A phenylalanine sits in a loop between two helices of our target, the CdiI immunity protein domain-containing protein from Streptomyces. Our binder is a nanobody of 113 residues, and all three of its CDR loops approach that ring or the residue beside it. The structures and outcomes here are all computed, so take every effect on binding as a prediction and never as a measurement.

Here is the target: MNKQLETFIQTYLNLEQAYDTSGYLRPTLMAFDESYVQQVREGLSQVLAERSLSVEDYERLSDIEFPENESLYDYLQSMYAYLFEDRPAQPAPPE

And here is the starting nanobody: DVQLQASGGGSVQAGGSLRLSCVASQNISDFPLTGWYRQVPGSQRERVALILRDIIIYAGSVEGRFTISRDNAKNSIYLQMNNLKPEDSAVYYCRADSPVGYWGQGTQVTVSS

Co-folded model of the target and the binder:
């Protein structure tokens, strides 16, 4: 997993930040340099394709516990669509 | 390592005004995201106002009463708080992201009814 995606998860998808679904997250990401945004996109695309991030690894980065692999990947797929494919609503983590 | 020093908090009566300041140890132009959060004991910090490059976002509870601004020459971020209410009482933290996020130490705001 690239460092840019790791930083994004730790900074904006953590327990303190991820439950605020008021719509600020996409504008926040897009405020950074285009190269950072592209690396987050590519990193998340690779994680989704390879399913390389475990529930345990995600919890270590985010402090959020997903109950199972499928719920994590449904969330990450929805997050990709929100951030990069014009889905209007930010997904919320479980609970 | 980036240091942020927040100041300007204090005690005021409801309806009063305060101006918070936050001075950064590095060029503030290096941070596309800068802003203010606040926290009451027992709760998570909540977003108050952010500058995202050219876009400003306010929490709904403060819109029209608070104004965020940035002065790159002084490496400073400000929060002008007008028409203060008791529910605005909190520790106010400044933040800057590069995208790594840095917090200031906080400044207490207390609004009496």
């Amino acid at each position: 997993m690239n460092k840019q995606l790791e930083t994004f998860i730790q900074t904006y998808l953590n327990l303190e930040q991820a439950y605020d679904t008021s719509g600020y997250l996409r504008p926040t990401l897009m405020a950074f340099d285009e190269s950072y945004v592209q690396q987050v996109r590519e990193g998340l695309s690779q994680v989704l394709a390879e399913r390389s991030l475990s529930v345990e690894d995600y919890e270590r980065l985010s402090d959020i516990e997903f109950p199972e692999n499928e719920s994590l990947y449904d969330y990450l797929q929805s997050m990709y669509a929100y951030l990069f494919e014009d889905r209007p609503a930010q997904p919320a983590p479980p609970e | 390592d980036v240091q942020l020093q927040a100041s300007g908090g204090g005690s005021v009566q409801a309806g009063g005004s305060l101006r918070l300041s936050c001075v950064a140890s590095q060029n503030i132009s290096d941070f596309p995201l800068t802003g203010w959060y606040r926290q009451v004991p027992g709760s998570q910090r909540e977003r108050v106002a952010l500058i995202l490059r050219d876009i400003i976002i306010y929490a709904g509870s403060v819109e029209g009463r608070f104004t965020i601004s940035r002065d790159n020459a002084k490496n400073s971020i400000y929060l002008q708080m007008n028409n203060l209410k008791p529910e605005d009482s909190a520790v106010y933290y400044c933040r800057a992201d590069s995208p790594v996020g840095y917090w200031g130490q906080g400044t207490q705001v207390t609004v009496s009814s």

We number residues sequentially along each chain, without an antibody numbering scheme. The phenylalanine is the target's Phe32. The nanobody's CDR1 and CDR3 lie against it, CDR2 covers the target's Pro27, Thr28 and Ala31, and the framework residues Arg45 and Arg47 form salt bridges with the target's Glu16 and Asp20. Each variant is built on the best design so far, the baseline, and compared with it. Every substitution is in the nanobody.

We begin in CDR3 with Asp97Glu. The aspartate hydrogen-bonds to the target's Tyr12 and rests against its Phe32. This variant is far less likely to bind, by the model, and no reliable bound arrangement emerges. Glutamate keeps the charge but adds a methylene, so the reach of the side chain probably matters.

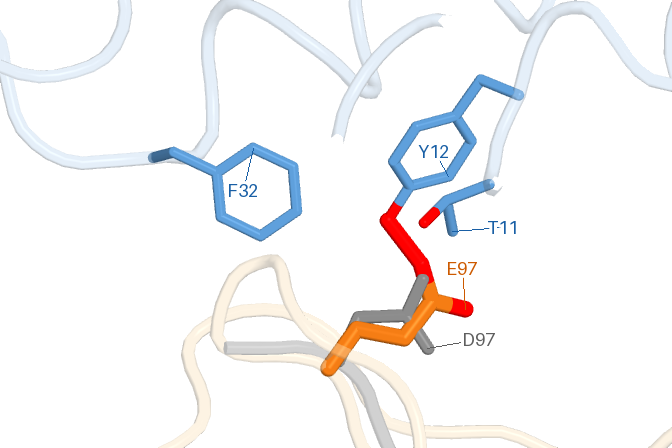
Asp97Glu beside the target's Thr11, Tyr12 and Phe32, with the old side chain in gray, the new one in orange and target residues in blue. Only one of the repeated predictions is pictured each time, with dashes for its possible hydrogen bonds; the discussion ignores those that don't recur across predictions.

Two positions along comes Pro99Met, replacing a proline that lies against the target's Phe32 and Tyr36. The substitution is expected to hurt badly. The nanobody has no convincing placement, so we can only infer why: proline offers these aromatics a compact ring while restraining the loop, and a long, flexible methionine does neither.

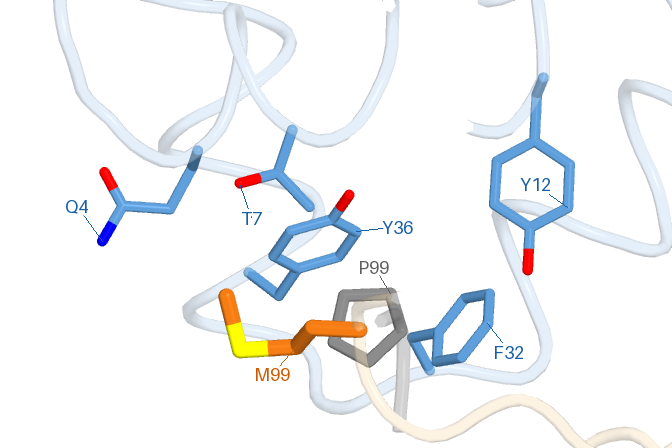
Pro99Met near the target's Tyr12, Phe32 and Tyr36.

Next door, Val100Leu enlarges a residue that only grazes the target's Thr7. The variant is predicted to bind more weakly. Leucine makes no more of Thr7 than valine does. Elsewhere, the nanobody's Gln44 gains a hydrogen bond to the backbone of the target's Leu15, while its Leu52 leaves the target's Thr28. The binder may shift a little, but the local contacts don't explain the loss.

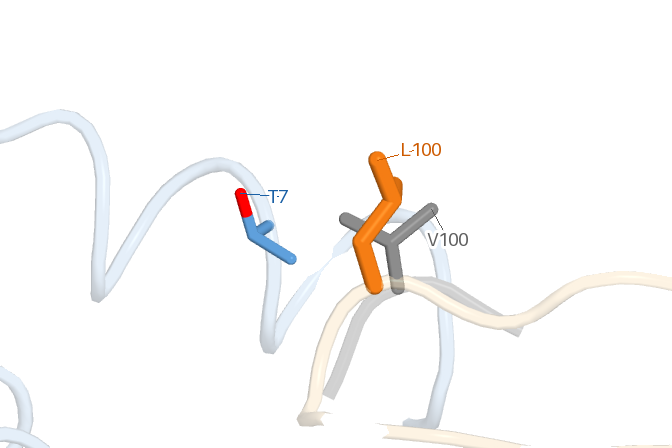
Val100Leu next to the target's Thr7.

Asp97Tyr puts an aromatic ring in place of the aspartate that meets the target's Tyr12 and Phe32. It is predicted to destabilize the complex. The tyrosine lies against Thr11, Tyr12 and Phe32 and hydrogen-bonds to Gln17, and the backbone of the nanobody's Pro99 now bonds to Tyr12. But the aspartate's own hydrogen bond is gone, as are the salt bridges from the nanobody's Arg45 and Arg53 to the target's Glu16 and Asp33. Fitting the ring in seems to cost more than it earns.

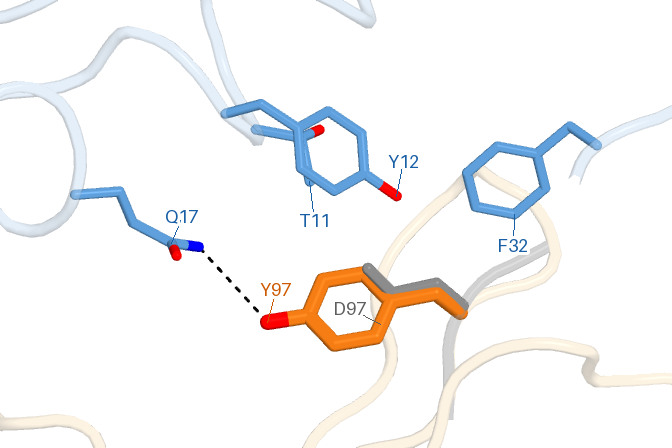
Asp97Tyr among the target's Thr11, Tyr12, Gln17 and Phe32.

Now we move to CDR1 for Pro32Asp. The nanobody's proline sits against the target's Ala31 and Phe32. This variant is much less likely to bind, by the model, which cannot settle on a complex. Plausibly a carboxylate is a poor partner for this nonpolar patch, and the loop also loses the proline's stiffness.

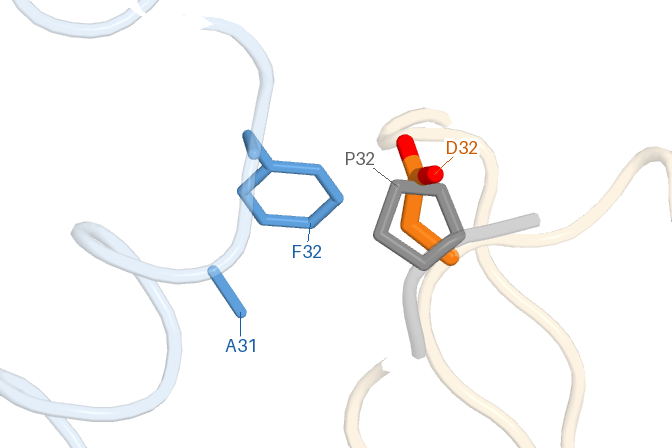
Pro32Asp facing the target's Ala31 and Phe32.

Pro32Tyr offers the same two target residues a ring much larger than the proline's. This too is expected to hurt severely, again without a dependable bound structure. Since an uncharged residue also fares poorly, the position probably asks for a particular size or backbone shape.

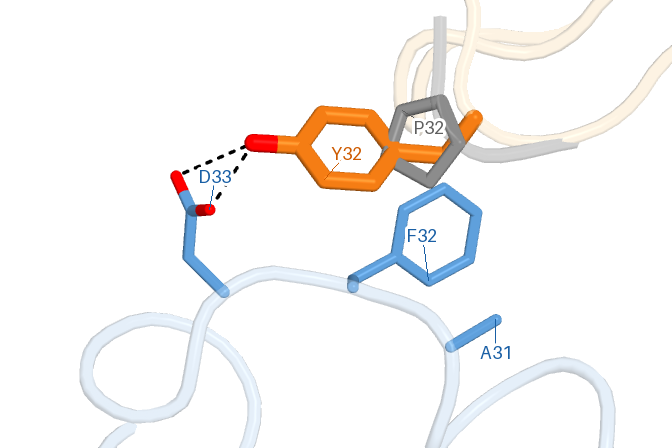
Pro32Tyr with the target's Ala31, Phe32 and Asp33.

Back in CDR3, Ser98Asn changes a residue that just brushes the target's Phe32. The variant is predicted to bind more tightly, and it becomes the baseline. Asparagine touches Phe32 just as lightly, so the contacts offer no explanation. It might favor a useful turn between the nanobody's Asp97 and Pro99, but that is a guess.

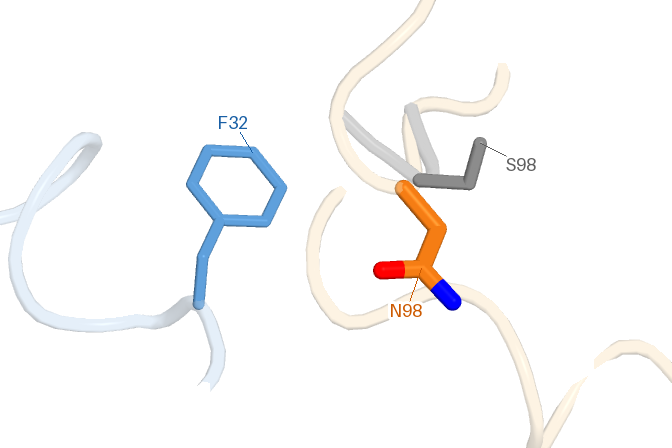
Ser98Asn beside the target's Phe32.

In CDR2 we have Leu52Phe, where the leucine rests on the target's helix at Pro27 and Thr28. The substitution is predicted to destabilize the complex greatly, and no trustworthy docking remains. Both side chains are hydrophobic, which suggests that the broad, rigid ring is the wrong shape for this space.

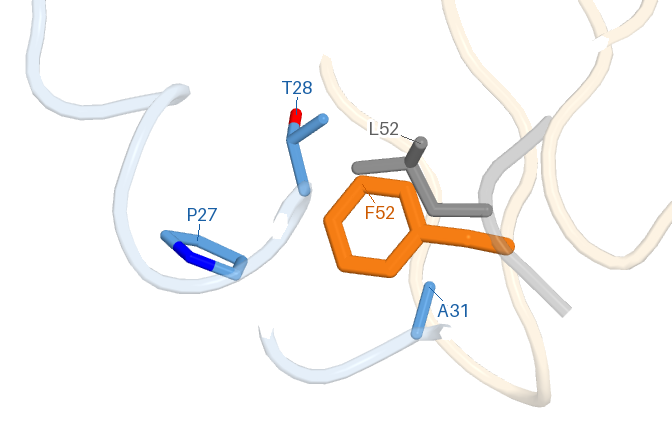
Leu52Phe by the target's Pro27, Thr28 and Ala31.

Gly101Ala adds a methyl group to a CDR3 residue that is scarcely in contact with the target's Thr11. It is expected to help, and we carry it forward along with Asn98. The contact with Thr11 stays marginal, while the framework's Arg45 now also lies against the target's Glu16. Alanine allows fewer backbone conformations than glycine, so it may steady the loop while adding little bulk.

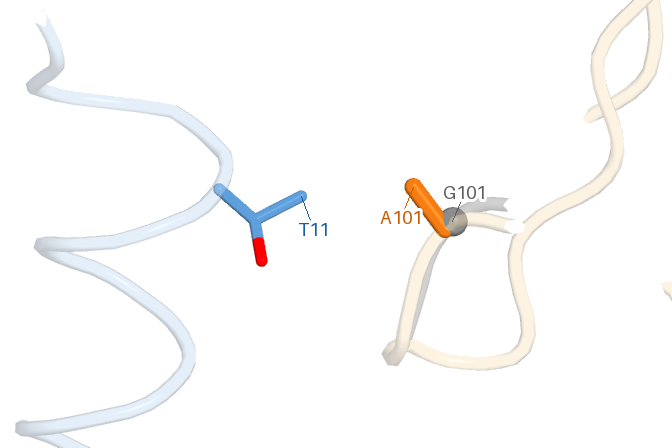
Gly101Ala near the target's Thr11.

Ala101Gln then puts a longer, polar side chain where that alanine skims the target's Thr11. The prediction is for far weaker binding. Glutamine does make fuller contact with Thr11, so more contact is no guarantee of a better design. The contacts leave the loss unexplained, though a small side chain may be all this position comfortably holds.

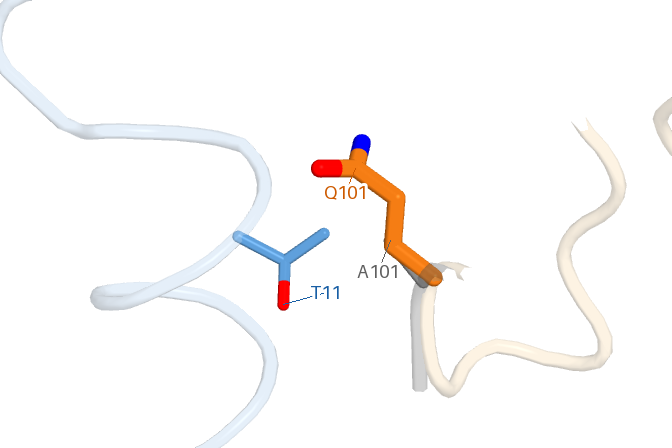
Ala101Gln near the target's Thr11.

With Leu52Tyr we return to the leucine over the target's Pro27 and Thr28. By the model, this variant is far less likely to bind. The tyrosine keeps Pro27 but trades Thr28 for Ala31. The nanobody's Ile57 picks up the target's Tyr24, yet its Leu50 loses that residue, its Leu33 loses Thr28, and its Tyr37 loses a hydrogen bond to Gln17. As with phenylalanine, the ring seems too bulky, here unsettling contacts across the interface.

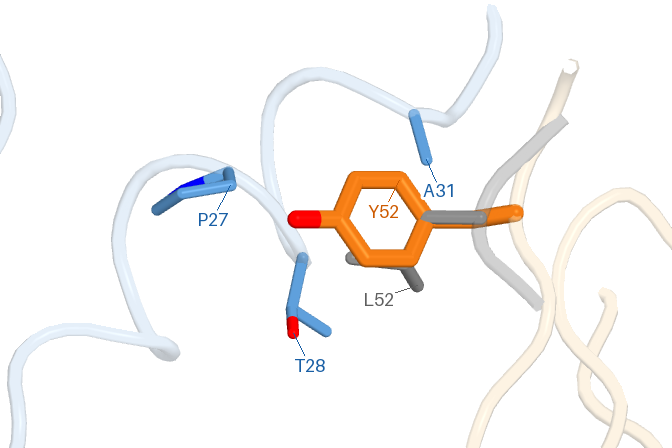
Leu52Tyr with the target's Pro27, Thr28 and Ala31.

Asp97Leu swaps the aspartate at the target's Tyr12 and Phe32 for a nonpolar residue of similar shape. It is expected to hurt a great deal. Leucine lies against both rings but cannot hydrogen-bond to Tyr12. The nanobody's Ile57 gains the target's Tyr24, while its Tyr37, Arg45 and Leu50 give up contacts with Gln17, Glu16 and Tyr24, respectively. Shape alone is apparently not enough here.

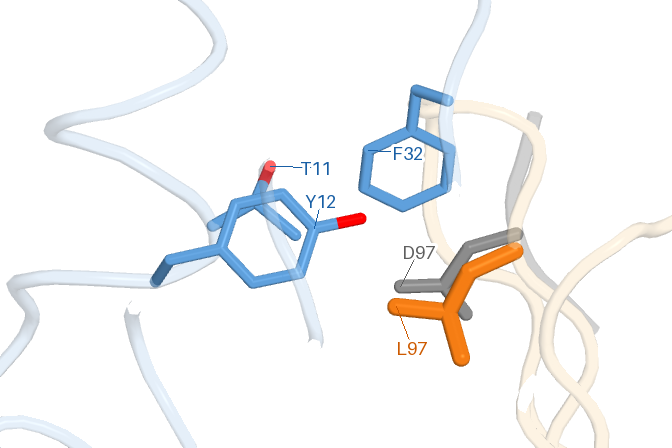
Asp97Leu beside the target's Thr11, Tyr12 and Phe32.

Leu52Ile keeps the size of the side chain on the target's Pro27 and Thr28 and moves its branch toward the backbone. This is predicted to stabilize the complex, and Ile52 joins the baseline. The isoleucine holds on to Pro27 and lets go of Thr28, while the nanobody's Ile57 settles against the target's Tyr24. A compact aliphatic residue may let CDR2 sit better along this helix than either aromatic does.

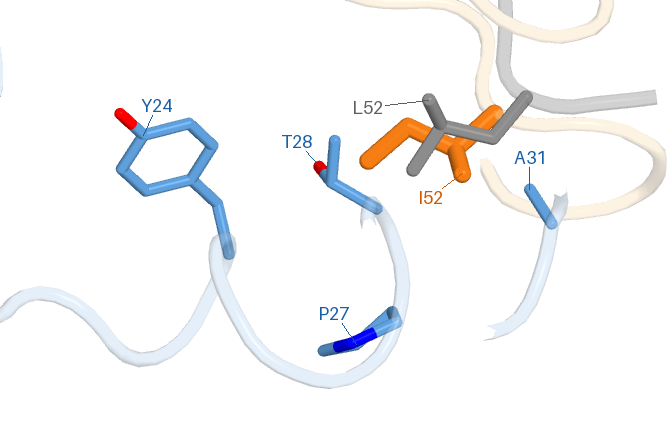
Leu52Ile with the target's Tyr24, Pro27, Thr28 and Ala31.

On this new baseline comes Asp97Leu again, with the aspartate still bonded to the target's Tyr12 and touching its Phe32. The variant is predicted to bind more weakly, though the drop is smaller than before. Leucine again meets both rings without the hydrogen bond. The nanobody's Leu33 gains the target's Phe32, and its Tyr37 no longer rests on Gln17. Taken together, the substitutions at 97 suggest a need for a short side chain that can bond to Tyr12.

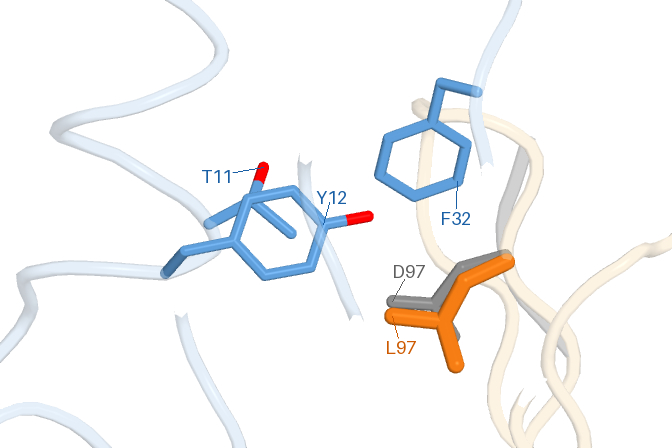
Asp97Leu in the Ile52 background, with the target's Thr11, Tyr12 and Phe32.

In CDR1, Leu33Val shortens a side chain that lies on the target's Thr28. The variant is more likely to bind, by the model, and takes over as the baseline. Valine keeps Thr28 and also touches Phe32. The smaller residue probably lets the loop nestle closer to the target's ring.

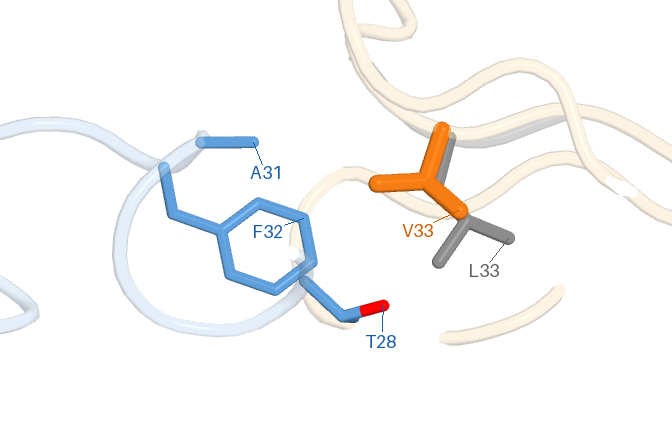
Leu33Val near the target's Thr28, Ala31 and Phe32.

Beside it, Pro32Ile places a branched hydrocarbon where the proline meets the target's Ala31 and Phe32. It is expected to hurt. Isoleucine keeps both contacts, but others rearrange. The nanobody's Val33 loses Thr28, its Ile52 slides from Pro27 to Thr28, its Asp97 leans on Tyr12 instead of Phe32, and its Arg95 bonds to the backbone of Thr11. With aspartate, tyrosine and isoleucine all falling short, proline's compact, rigid ring is likely what suits this position.

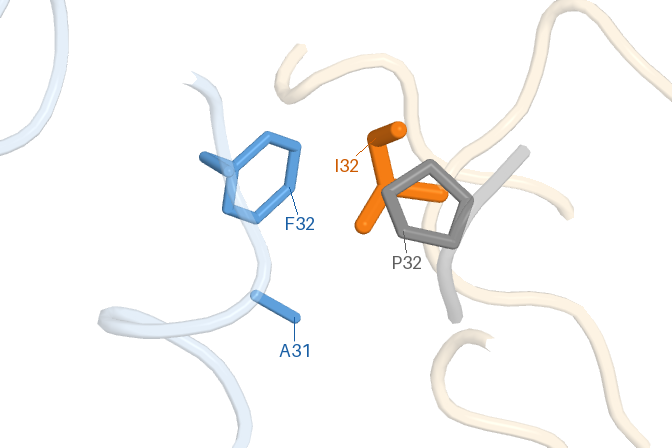
Pro32Ile facing the target's Ala31 and Phe32.

At the base of CDR3, Arg95Asn replaces an arginine that only lightly touches the target's Thr11, Tyr12 and Gln17. The substitution is predicted to destabilize the complex. Asparagine makes no lasting contact with the target. The nanobody's Gln44 and Ile52 gain contacts with Leu15 and Thr28, but its Tyr37 loses the hydrogen bond to Gln17, and the backbone of its Arg45 loses one to Glu16. The long arginine may support this polar region indirectly.

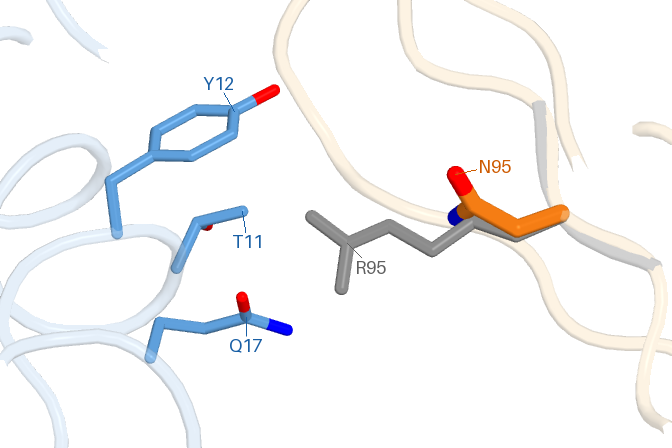
Arg95Asn near the target's Thr11, Tyr12 and Gln17.

That leaves Leu33Val/Leu52Ile/Ser98Asn/Gly101Ala as the best design overall. It is predicted to bind far more tightly than the starting nanobody, and its interface is modelled with confidence.

Its sequence is: DVQLQASGGGSVQAGGSLRLSCVASQNISDFPVTGWYRQVPGSQRERVALIIRDIIIYAGSVEGRFTISRDNAKNSIYLQMNNLKPEDSAVYYCRADNPVAYWGQGTQVTVSS

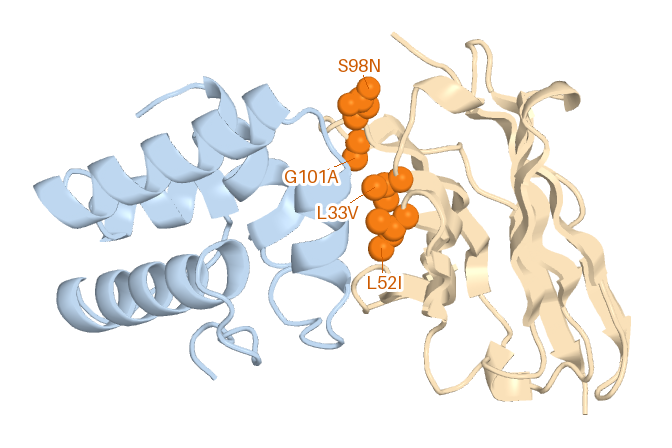
The final complex, with the target in pale blue, the nanobody in pale orange and the side chains that differ from the start as orange spheres.

So what does this target want? The predictions favor compact side chains around its Phe32: prolines at nanobody positions 32 and 99, valine at 33, and at 97 an aspartate that hydrogen-bonds to the target's Tyr12. Against the target's Pro27 they favor isoleucine at 52, with the nanobody's Leu50 and Ile57 covering Tyr24 and its Arg53 bonding to the backbone of Ala31. Where CDR3 touches only lightly, they prefer Arg95, Asn98, Val100 and Ala101.

The framework supplies the polar edge of the modelled interface, with Tyr37 meeting the target's Gln17, Gln44 and Arg45 meeting Glu16, and Arg47 meeting Asp20 and Ser22, although none of these positions is varied here. The predictions argue against aromatics at 52, longer side chains at 100 and 101, and giving up either proline, Asp97 or Arg95. Every gain comes from a modest change in side chain size or shape that leaves those residues in place.